# A minibinder against a Streptomyces DUF6193 protein

The target was the DUF6193 family natural product biosynthesis protein from Streptomyces xanthochromogenes.

Target sequence: MAEDLPHRTPQEDWEEVLALCRPPHRDGDEWTPTLWRLVQTASQDPLLRTLYPWIAVGQLHVARTADWLNKPDPYPSIAAAYGEFSVIAYPPGKGAVLLRTQSPAEAVAWTVNLIREEEFNKKA

Starting binder: SAIAEAQERIYDVFKKQHEELEEQMEGALEEDSAEGLVALMMIILENSINKKSVAPYFYFELKHLIEENDLSEEEKEIFEEAMEELKKVIRQ

Structure prediction before any mutation:
């Protein structure tokens, strides 16, 4: 159980997310086996590994700060279930599905590109 | 209503995982109210193995309801109180 530390790093949060999703999984778990494939891929991405992840049910989210409860970012999320990944526009629960794929690498790449576009547009 | 839509969405996400709780969950849905939504969330949370993944899902549902709707002050207080409890679960 990871707790509030005086200062947390993205690596610490990725380790927690990986631990949350790591096998073994219960029979009938709709989300975690697929989510495990996703977080393994996402934790290795050069951009995403600099961000702070969290899991909301079968969804992977990322933010620029460890204080994501108070300072979320308008980034897409990736839903994982039954071997399928869906990249979903902000806000979660209401945003459009931008991509459906069986490839965690494709879902991660699409999400990374959208985050890069969002951050580039903020500088313009 | 936005509360009723959130209740239905949450029920649909969790009903398969909690078939044994169907009666309790449906009872909470009968109240199209802030109290009904929070009751549904707490029934699910108390019976979830992965509380640390469920609590953020509920936290942001309530946050978005408050931000995107013209809720009464009573409804906001109910949701904000629930959000504080959800933060405790997330931070355990």
């Amino acid at each position: 159980m990871a707790e509030d530390l005086p200062h947390r790093t993205p690596q610490e949060d990725w380790e927690e997310v990986l631990a949350l999703c790591r096998p073994p999984h219960r029979d009938g778990d709709e989300w975690t086996p697929t989510l495990w494939r996703l977080v393994q891929t996402a934790s290795q991405d050069p951009l995403l590994r600099t961000l702070y992840p969290w899991i909301a049910v079968g969804q992977l989210h990322v933010a620029r700060t460890a204080d994501w409860l108070n300072k979320p970012d308008p980034y897409p999320s990736i839903a994982a279930a039954y071997g399928e990944f869906s990249v979903i526009a902000y806000p979660p629960g209401k945003g459009a599905v931008l991509l459906r794929t069986q490839s965690p690498a494709e879902a991660v790449a699409w999400t990374v590109n959208l985050i890069r576009e969002e951050e580039f547009n903020k500088k313009a | 209503s936005a509360i009723a839509e959130a209740q239905e969405r949450i029920y649909d996400v969790f009903k398969k995982q909690h078939e044994e709780l169907e009666e309790q969950m449906e009872g909470a849905l009968e109240e199209d109210s802030a109290e009904g939504l929070v009751a549904l969330m707490m029934i699910i949370l108390e019976n979830s193995i992965n509380k640390k993944s469920v609590a953020p899902y509920f936290y942001f549902e309530l946050k978005h309801l408050i931000e995107e709707n013209d809720l009464s002050e009573e409804e906001k207080e109910i949701f904000e109180e629930a959000m504080e409890e959800l933060k405790k679960v997330i931070r355990q």

Every structure and outcome here came from computational prediction, and none was measured in an experiment.

## The binder's 49–50 loop and helix 4

Round 1 tried I49F/P56R, and computed binding fell sharply. In the starting binder, loop residue I49 had rested against target R26, and P56 in helix 4 against target W54 and W68. The variant could not be placed on the target with confidence. A long, charged arginine may have fitted poorly where a compact proline met tryptophan rings, though either edit could have been responsible.

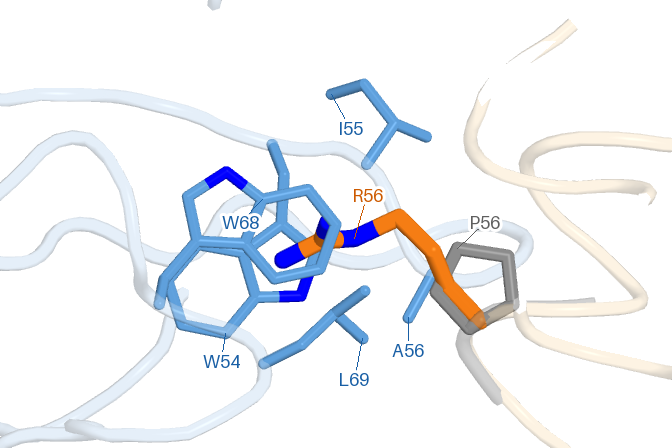
P56R, overlaid on the earlier design's pose near target W54 and W68, with the old side chain gray, the new one orange and target residues blue. Each close-up shows one of several predicted models, with close polar atoms joined by dashes; the text counts only contacts that most of the models share.

In round 2, N50L/S53L was predicted to boost binding, and the variant became the running best. Binder S53 had leaned on target I55. L53 also reached target L20 and W31, while keeping the backbone hydrogen bond to target V57. Loop residue L50, like the asparagine before it, only grazed the target. Binder V13 and Q17 left target W31, with Q17 moving to target D27 and G28. Covering a hydrophobic patch with leucine was a plausible source of the gain, but the two edits were not separated.

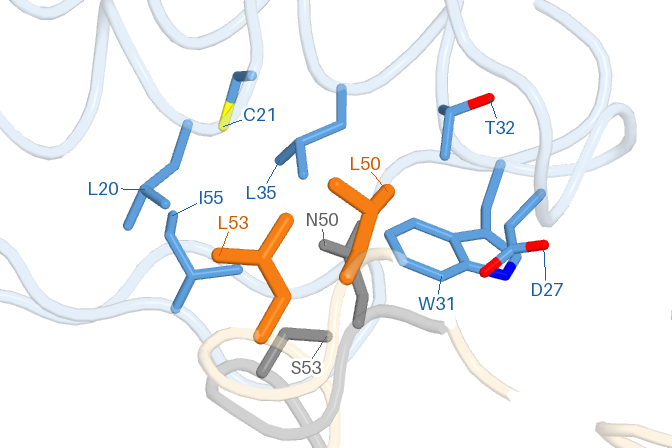
S53L and N50L among target L20, D27, W31, T32 and I55.

With N47S/V54I in round 3, computed binding held about level, and neither edit was kept. Binder position 47, in helix 3, brushed target D27 both before and after, and position 54 likewise stayed at the fringe of target V57. Binder L50 settled more closely against target H25, D27 and W31, without evident benefit.

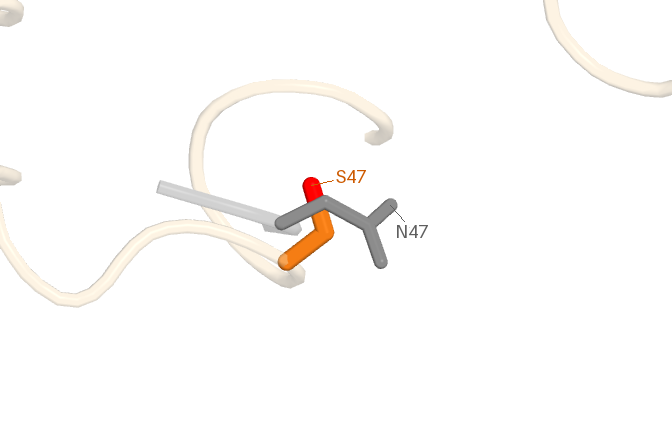
N47S, with no target residue near enough to be drawn.

Round 4 brought I49S/L53D and a steep drop in computed binding. Binder I49 had lain against target R26 and D27, with a backbone hydrogen bond to D27. Serine still hydrogen-bonded to D27 but lost the packing. Binder D53 added a hydrogen bond to the backbone of target V57, yet let go of target L20 and put a charge beside target W31 and I55. Stripping water from a carboxylate is costly, and the new bond probably could not repay that and the lost nonpolar contact.

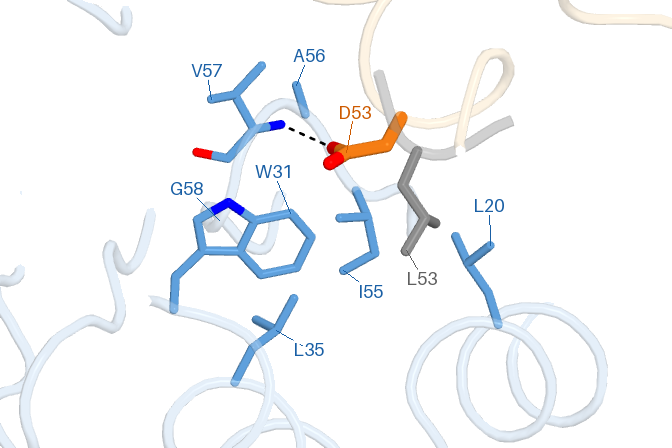
L53D beside target L20, W31, I55 and V57.

L50S/P56V, in round 5, was predicted to diminish binding greatly. No reliable complex emerged, so the new contacts were unknown. The edits had removed both the binder leucine near target W31 and the proline against target W54 and W68. Valine is small and nonpolar, so if position 56 was the cause, those properties alone did not replace the proline ring.

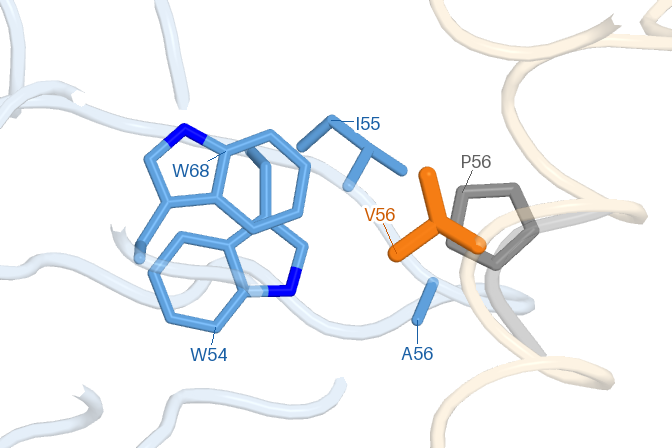
P56V near target W54, I55, A56 and W68.

## Helices 1 and 5 and the edges of the interface

Round 6 tested F14W/K87F, which sent computed binding far down and left the binding pose uncertain. Binder F14, in helix 1, had contacted target V57, while K87 in helix 5 had only skimmed target L69. The larger tryptophan may have crowded its site, or the phenylalanine may have disturbed helix 5, but the earlier contacts could not settle which.

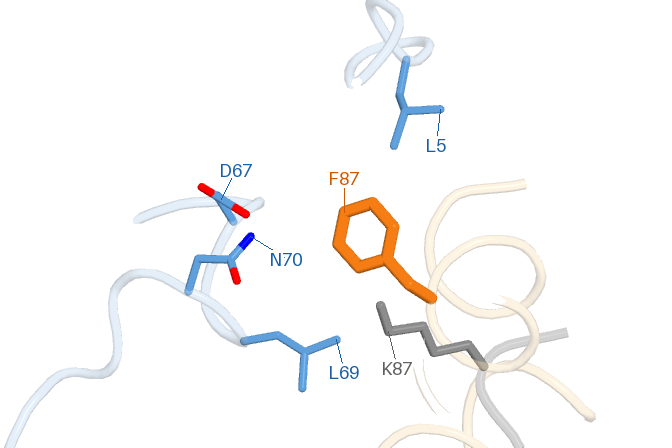
K87F near target L5, D67, L69 and N70.

After V54M/R91K in round 7, computed binding again dropped a long way. Binder position 54 traded a glancing contact with target V57 for one with target W31, and K91 lost the arginine's faint touch on target E3 and L69. These small changes hardly explained the result. A wider shift may have mattered more: binder L53 came off target W31, binder F14 and Q17 moved onto it, and Q17 left target D27 and G28.

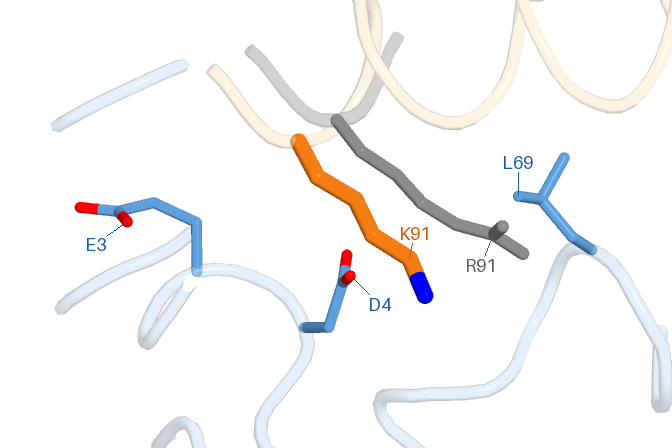
R91K near target E3, D4 and L69.

Round 8 introduced I49F/H64Y, and computed binding went up, making this the running best. Binder F49 kept the isoleucine's packing on target R26 and D27 and its backbone hydrogen bond to D27. Farther along helix 4, Y64 lay against target P92, which histidine had scarcely reached. Binder L50 also closed onto target H25, D27 and W31, although that shift had brought no gain in round 3. Aromatic rings stack well on arginine and proline, so either edit could have helped. Keeping F49 here also pointed to P56R as the likelier problem in round 1.

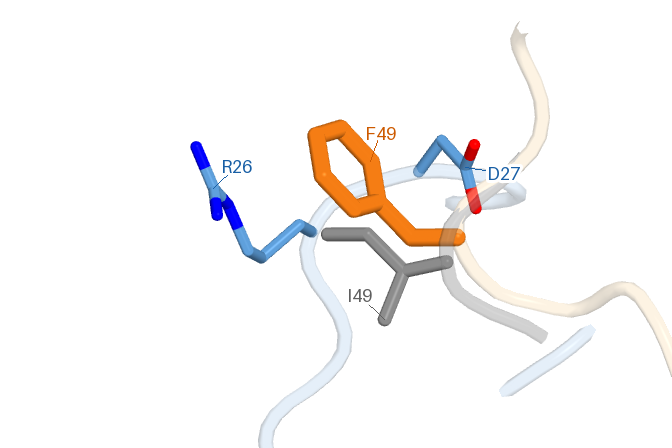
I49F next to target R26 and D27.

## Around target W31, W54 and I55

In round 9, L50D/P56R was predicted to diminish binding severely, with no dependable pose. Binder L50 had covered target H25, D27 and W31, and an aspartate there risked repulsion from D27. Arginine once more replaced the proline facing target W54 and W68, so both edits offered a plausible cause.

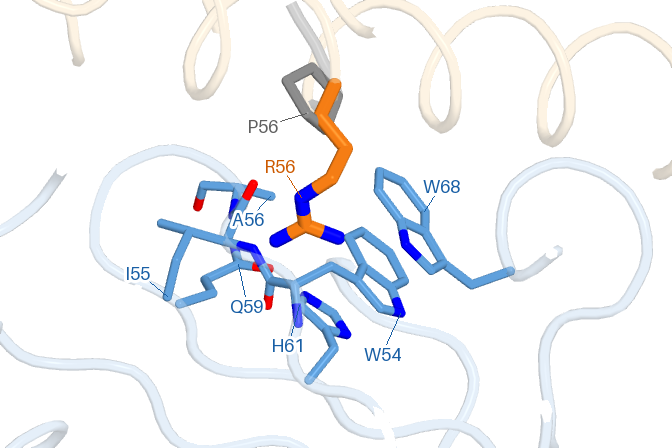
P56R, superposed on the earlier design's pose, near target W54, I55, Q59 and W68.

Computed binding went down with L29A/L53S in round 10. Binder position 29, in helix 2, had no consistent contact with the target as either residue. Serine at 53 kept target I55 and the backbone bond to target V57 but lost target L20 and W31. Binder V13, F14 and Q17 moved onto W31, and F49 lost its hold on target D27. This supported a role for the leucine at 53, although L29A might also have affected the binder's fold.

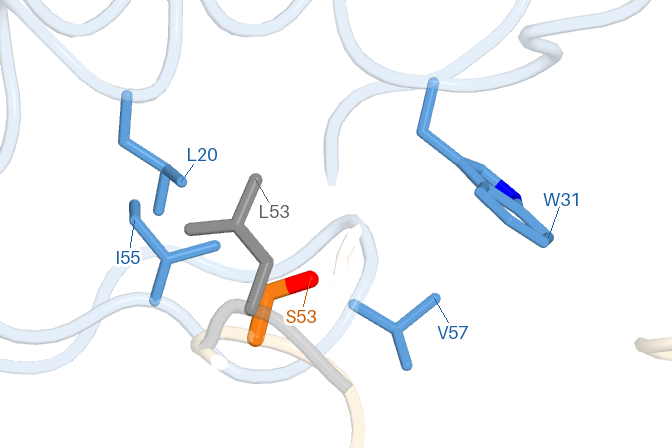
L53S with target L20, W31, I55 and V57.

Round 11 paired M41E/P56R, and computed binding plunged. Binder M41, in helix 3, had made no lasting contact with the target, so any effect of glutamate was probably indirect. As in the earlier rounds with P56R, the complex could not be modelled confidently. The recurrence with different partner edits strengthened the suspicion that arginine did not suit the surface at target W54 and W68.

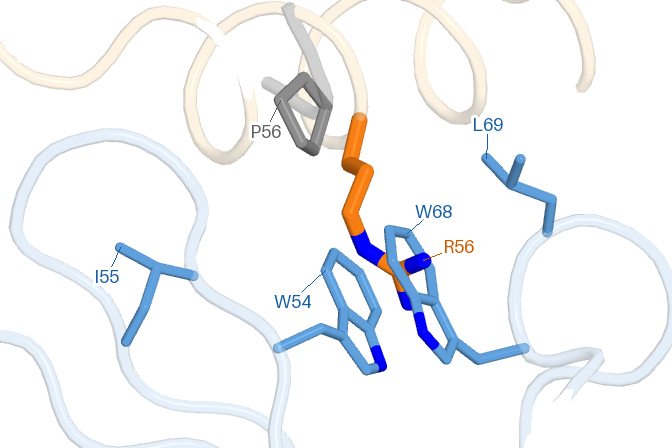
P56R, placed on the earlier design's pose, beside target W54, I55, W68 and L69.

The edits in round 12, L53D/Y64E, were predicted to diminish binding by a wide margin. Binder D53 hydrogen-bonded to target W31 and the backbone of target V57, but gave up the leucine's packing on target L20, W31 and I55. Binder E64 exchanged the tyrosine's contact with target P92 for a salt bridge to target K94, and F49 slipped off target D27. As in round 4, new polar bonds apparently failed to make up for lost hydrophobic packing.

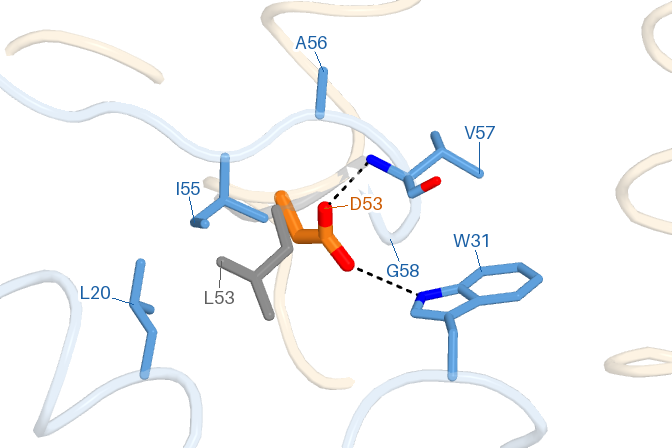
L53D among target L20, W31, I55 and V57.

For F49I/L50N in round 13, computed binding declined. Both loop positions had returned to their starting residues. Binder I49 retained target R26 but lost D27, and N50 replaced the packing on target H25, D27 and W31 with a hydrogen bond to the backbone of target L20. Binder L53, though unedited, lost target W31, which suggested that the loop helped seat helix 4.

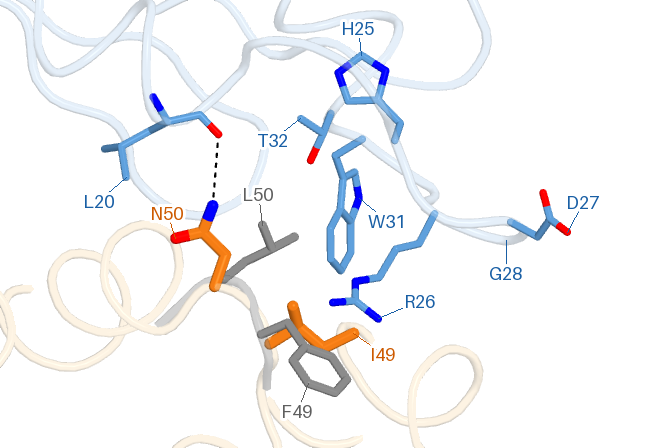
L50N and F49I near target L20, H25, R26, D27 and W31.

Round 14 made L50A/L53I and lowered computed binding. Alanine at binder position 50 no longer held any contact with the target. I53 kept the backbone bond and lay against target I55 and V57, but missed target L20 and W31. Both new residues were nonpolar, so reach and shape seemed to matter too: alanine is short, and isoleucine branches closer to the backbone than leucine.

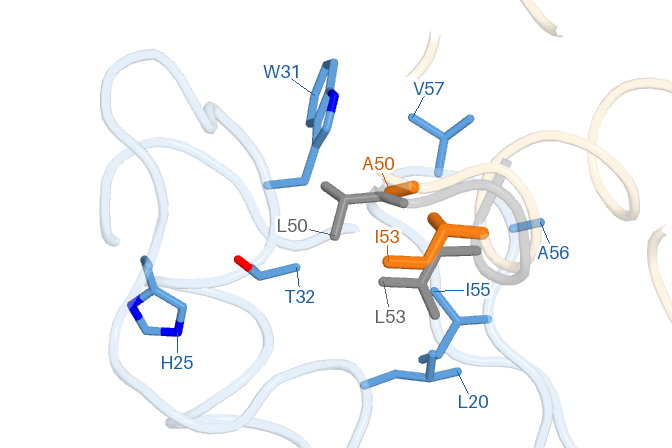
L53I and L50A near target L20, H25, W31, I55 and V57.

L53M/Y57E, in round 15, was predicted to diminish binding. Binder M53 kept target L20, W31 and I55 and extended to target C21 and L35, but the backbone bond to target V57 disappeared. Binder E57 stayed against target A56 and V57, as the tyrosine had, and added hydrogen bonds to the V57 backbone and target Q59. Binder F14 lost target V57, and Q17 lost target G28. The lost backbone bond or the missing aromatic ring may have outweighed the added contacts.

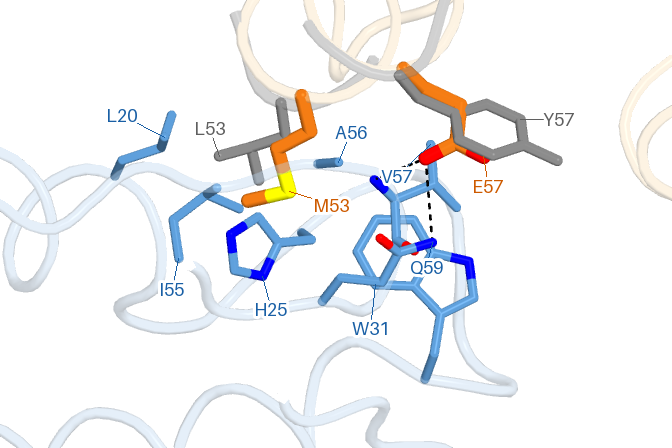
L53M and Y57E with target L20, W31, I55, A56, V57 and Q59.

In round 16, L50I/P56A took computed binding steeply down and yielded no trustworthy pose. Isoleucine was a mild replacement for the binder leucine on target H25, D27 and W31, and alanine or asparagine at 50 had still allowed a pose. Suspicion therefore fell on P56A. Proline may have supplied both a ring against target W54 and W68 and a backbone shape that arginine, valine and alanine could not reproduce.

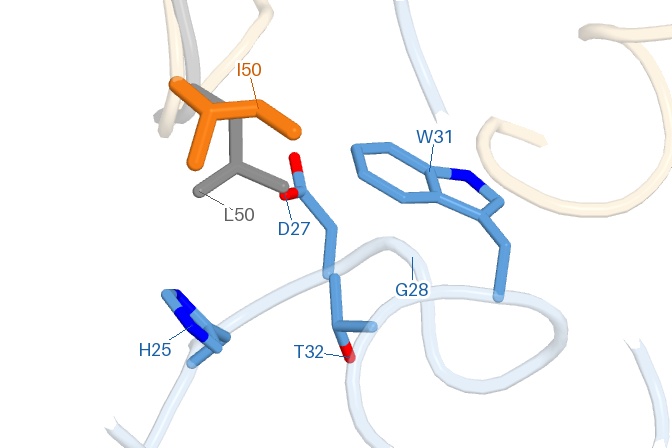
L50I, laid over the earlier design's pose, near target H25, D27, W31 and T32.

## Around target V57, L69 and K94

Round 17, V13L/E68L, left computed binding essentially unchanged, so the running best stood. In binder helix 1, L13 made fuller contact with target V57 than valine had, while its neighbor F14 lost that contact. Binder L68 still rested on target K94 but could not form the glutamate's salt bridge. Either that bridge contributed little or the two edits offset each other.

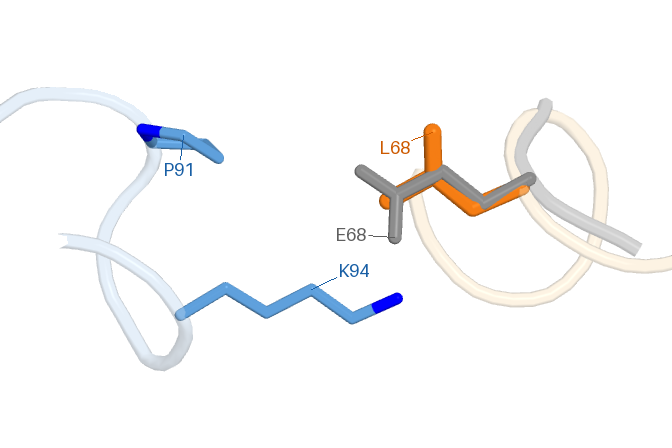
E68L beside target P91 and K94.

With Y59V/F60Y in round 18, computed binding fell heavily, and the binder's position on the target became unclear. Binder Y59 had lain on target L69, and F60 had nestled among target W54, W68, L69 and P72. Valine removed much of the bulk at 59, while tyrosine added a hydroxyl in largely nonpolar surroundings at 60. Either could have disrupted the fit.

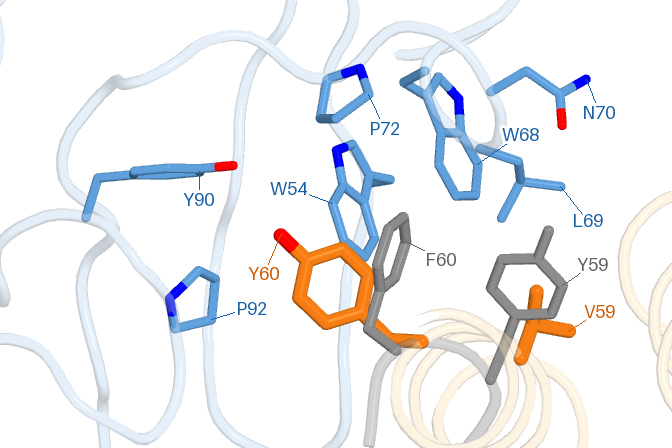
F60Y and Y59V near target W54, W68, L69 and P72.

## The interface as a whole

The best design overall was that of round 8, carrying I49F/N50L/S53L/H64Y. Its interface was modelled with confidence, and its predicted binding was far above that of the start.

Final binder: SAIAEAQERIYDVFKKQHEELEEQMEGALEEDSAEGLVALMMIILENSFLKKLVAPYFYFELKYLIEENDLSEEEKEIFEEAMEELKKVIRQ

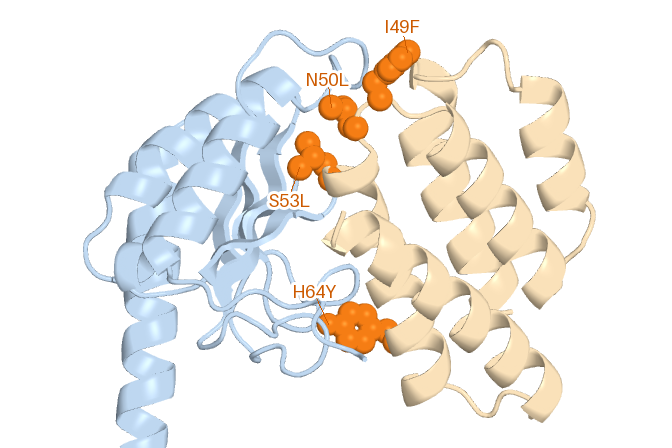
The whole final complex, with the target pale blue, the binder pale orange and the side chains that differ from the start as orange spheres.

The predictions favored a mostly nonpolar face built from binder helix 4 and the loop before it. They preferred leucine at 53, spanning target L20, W31 and I55 with its backbone bonded to target V57, and leucine at 50 against target H25, D27 and W31. They also favored proline at 56 on target W54 and W68, since every variant without it lost a reliable pose.

Aromatic binder residues completed the preferred face: F49 on target R26 and D27, Y57 on target A56 and V57, Y59 on target L69, F60 among target W54, W68, L69 and P72, and Y64 on target P92. Binder F14 on target V57 and I90 on target W68 and L69 flanked it. Salt bridges joined binder K52 to target E16 and binder E68 to target K94, though the latter appeared dispensable.

Because edits always came in pairs, each single-residue preference remained an inference. Taken together, the predictions argued against replacing P56, putting short or charged side chains at 50 and 53, and trading well-fitted leucines or aromatic rings for extra hydrogen bonds and salt bridges.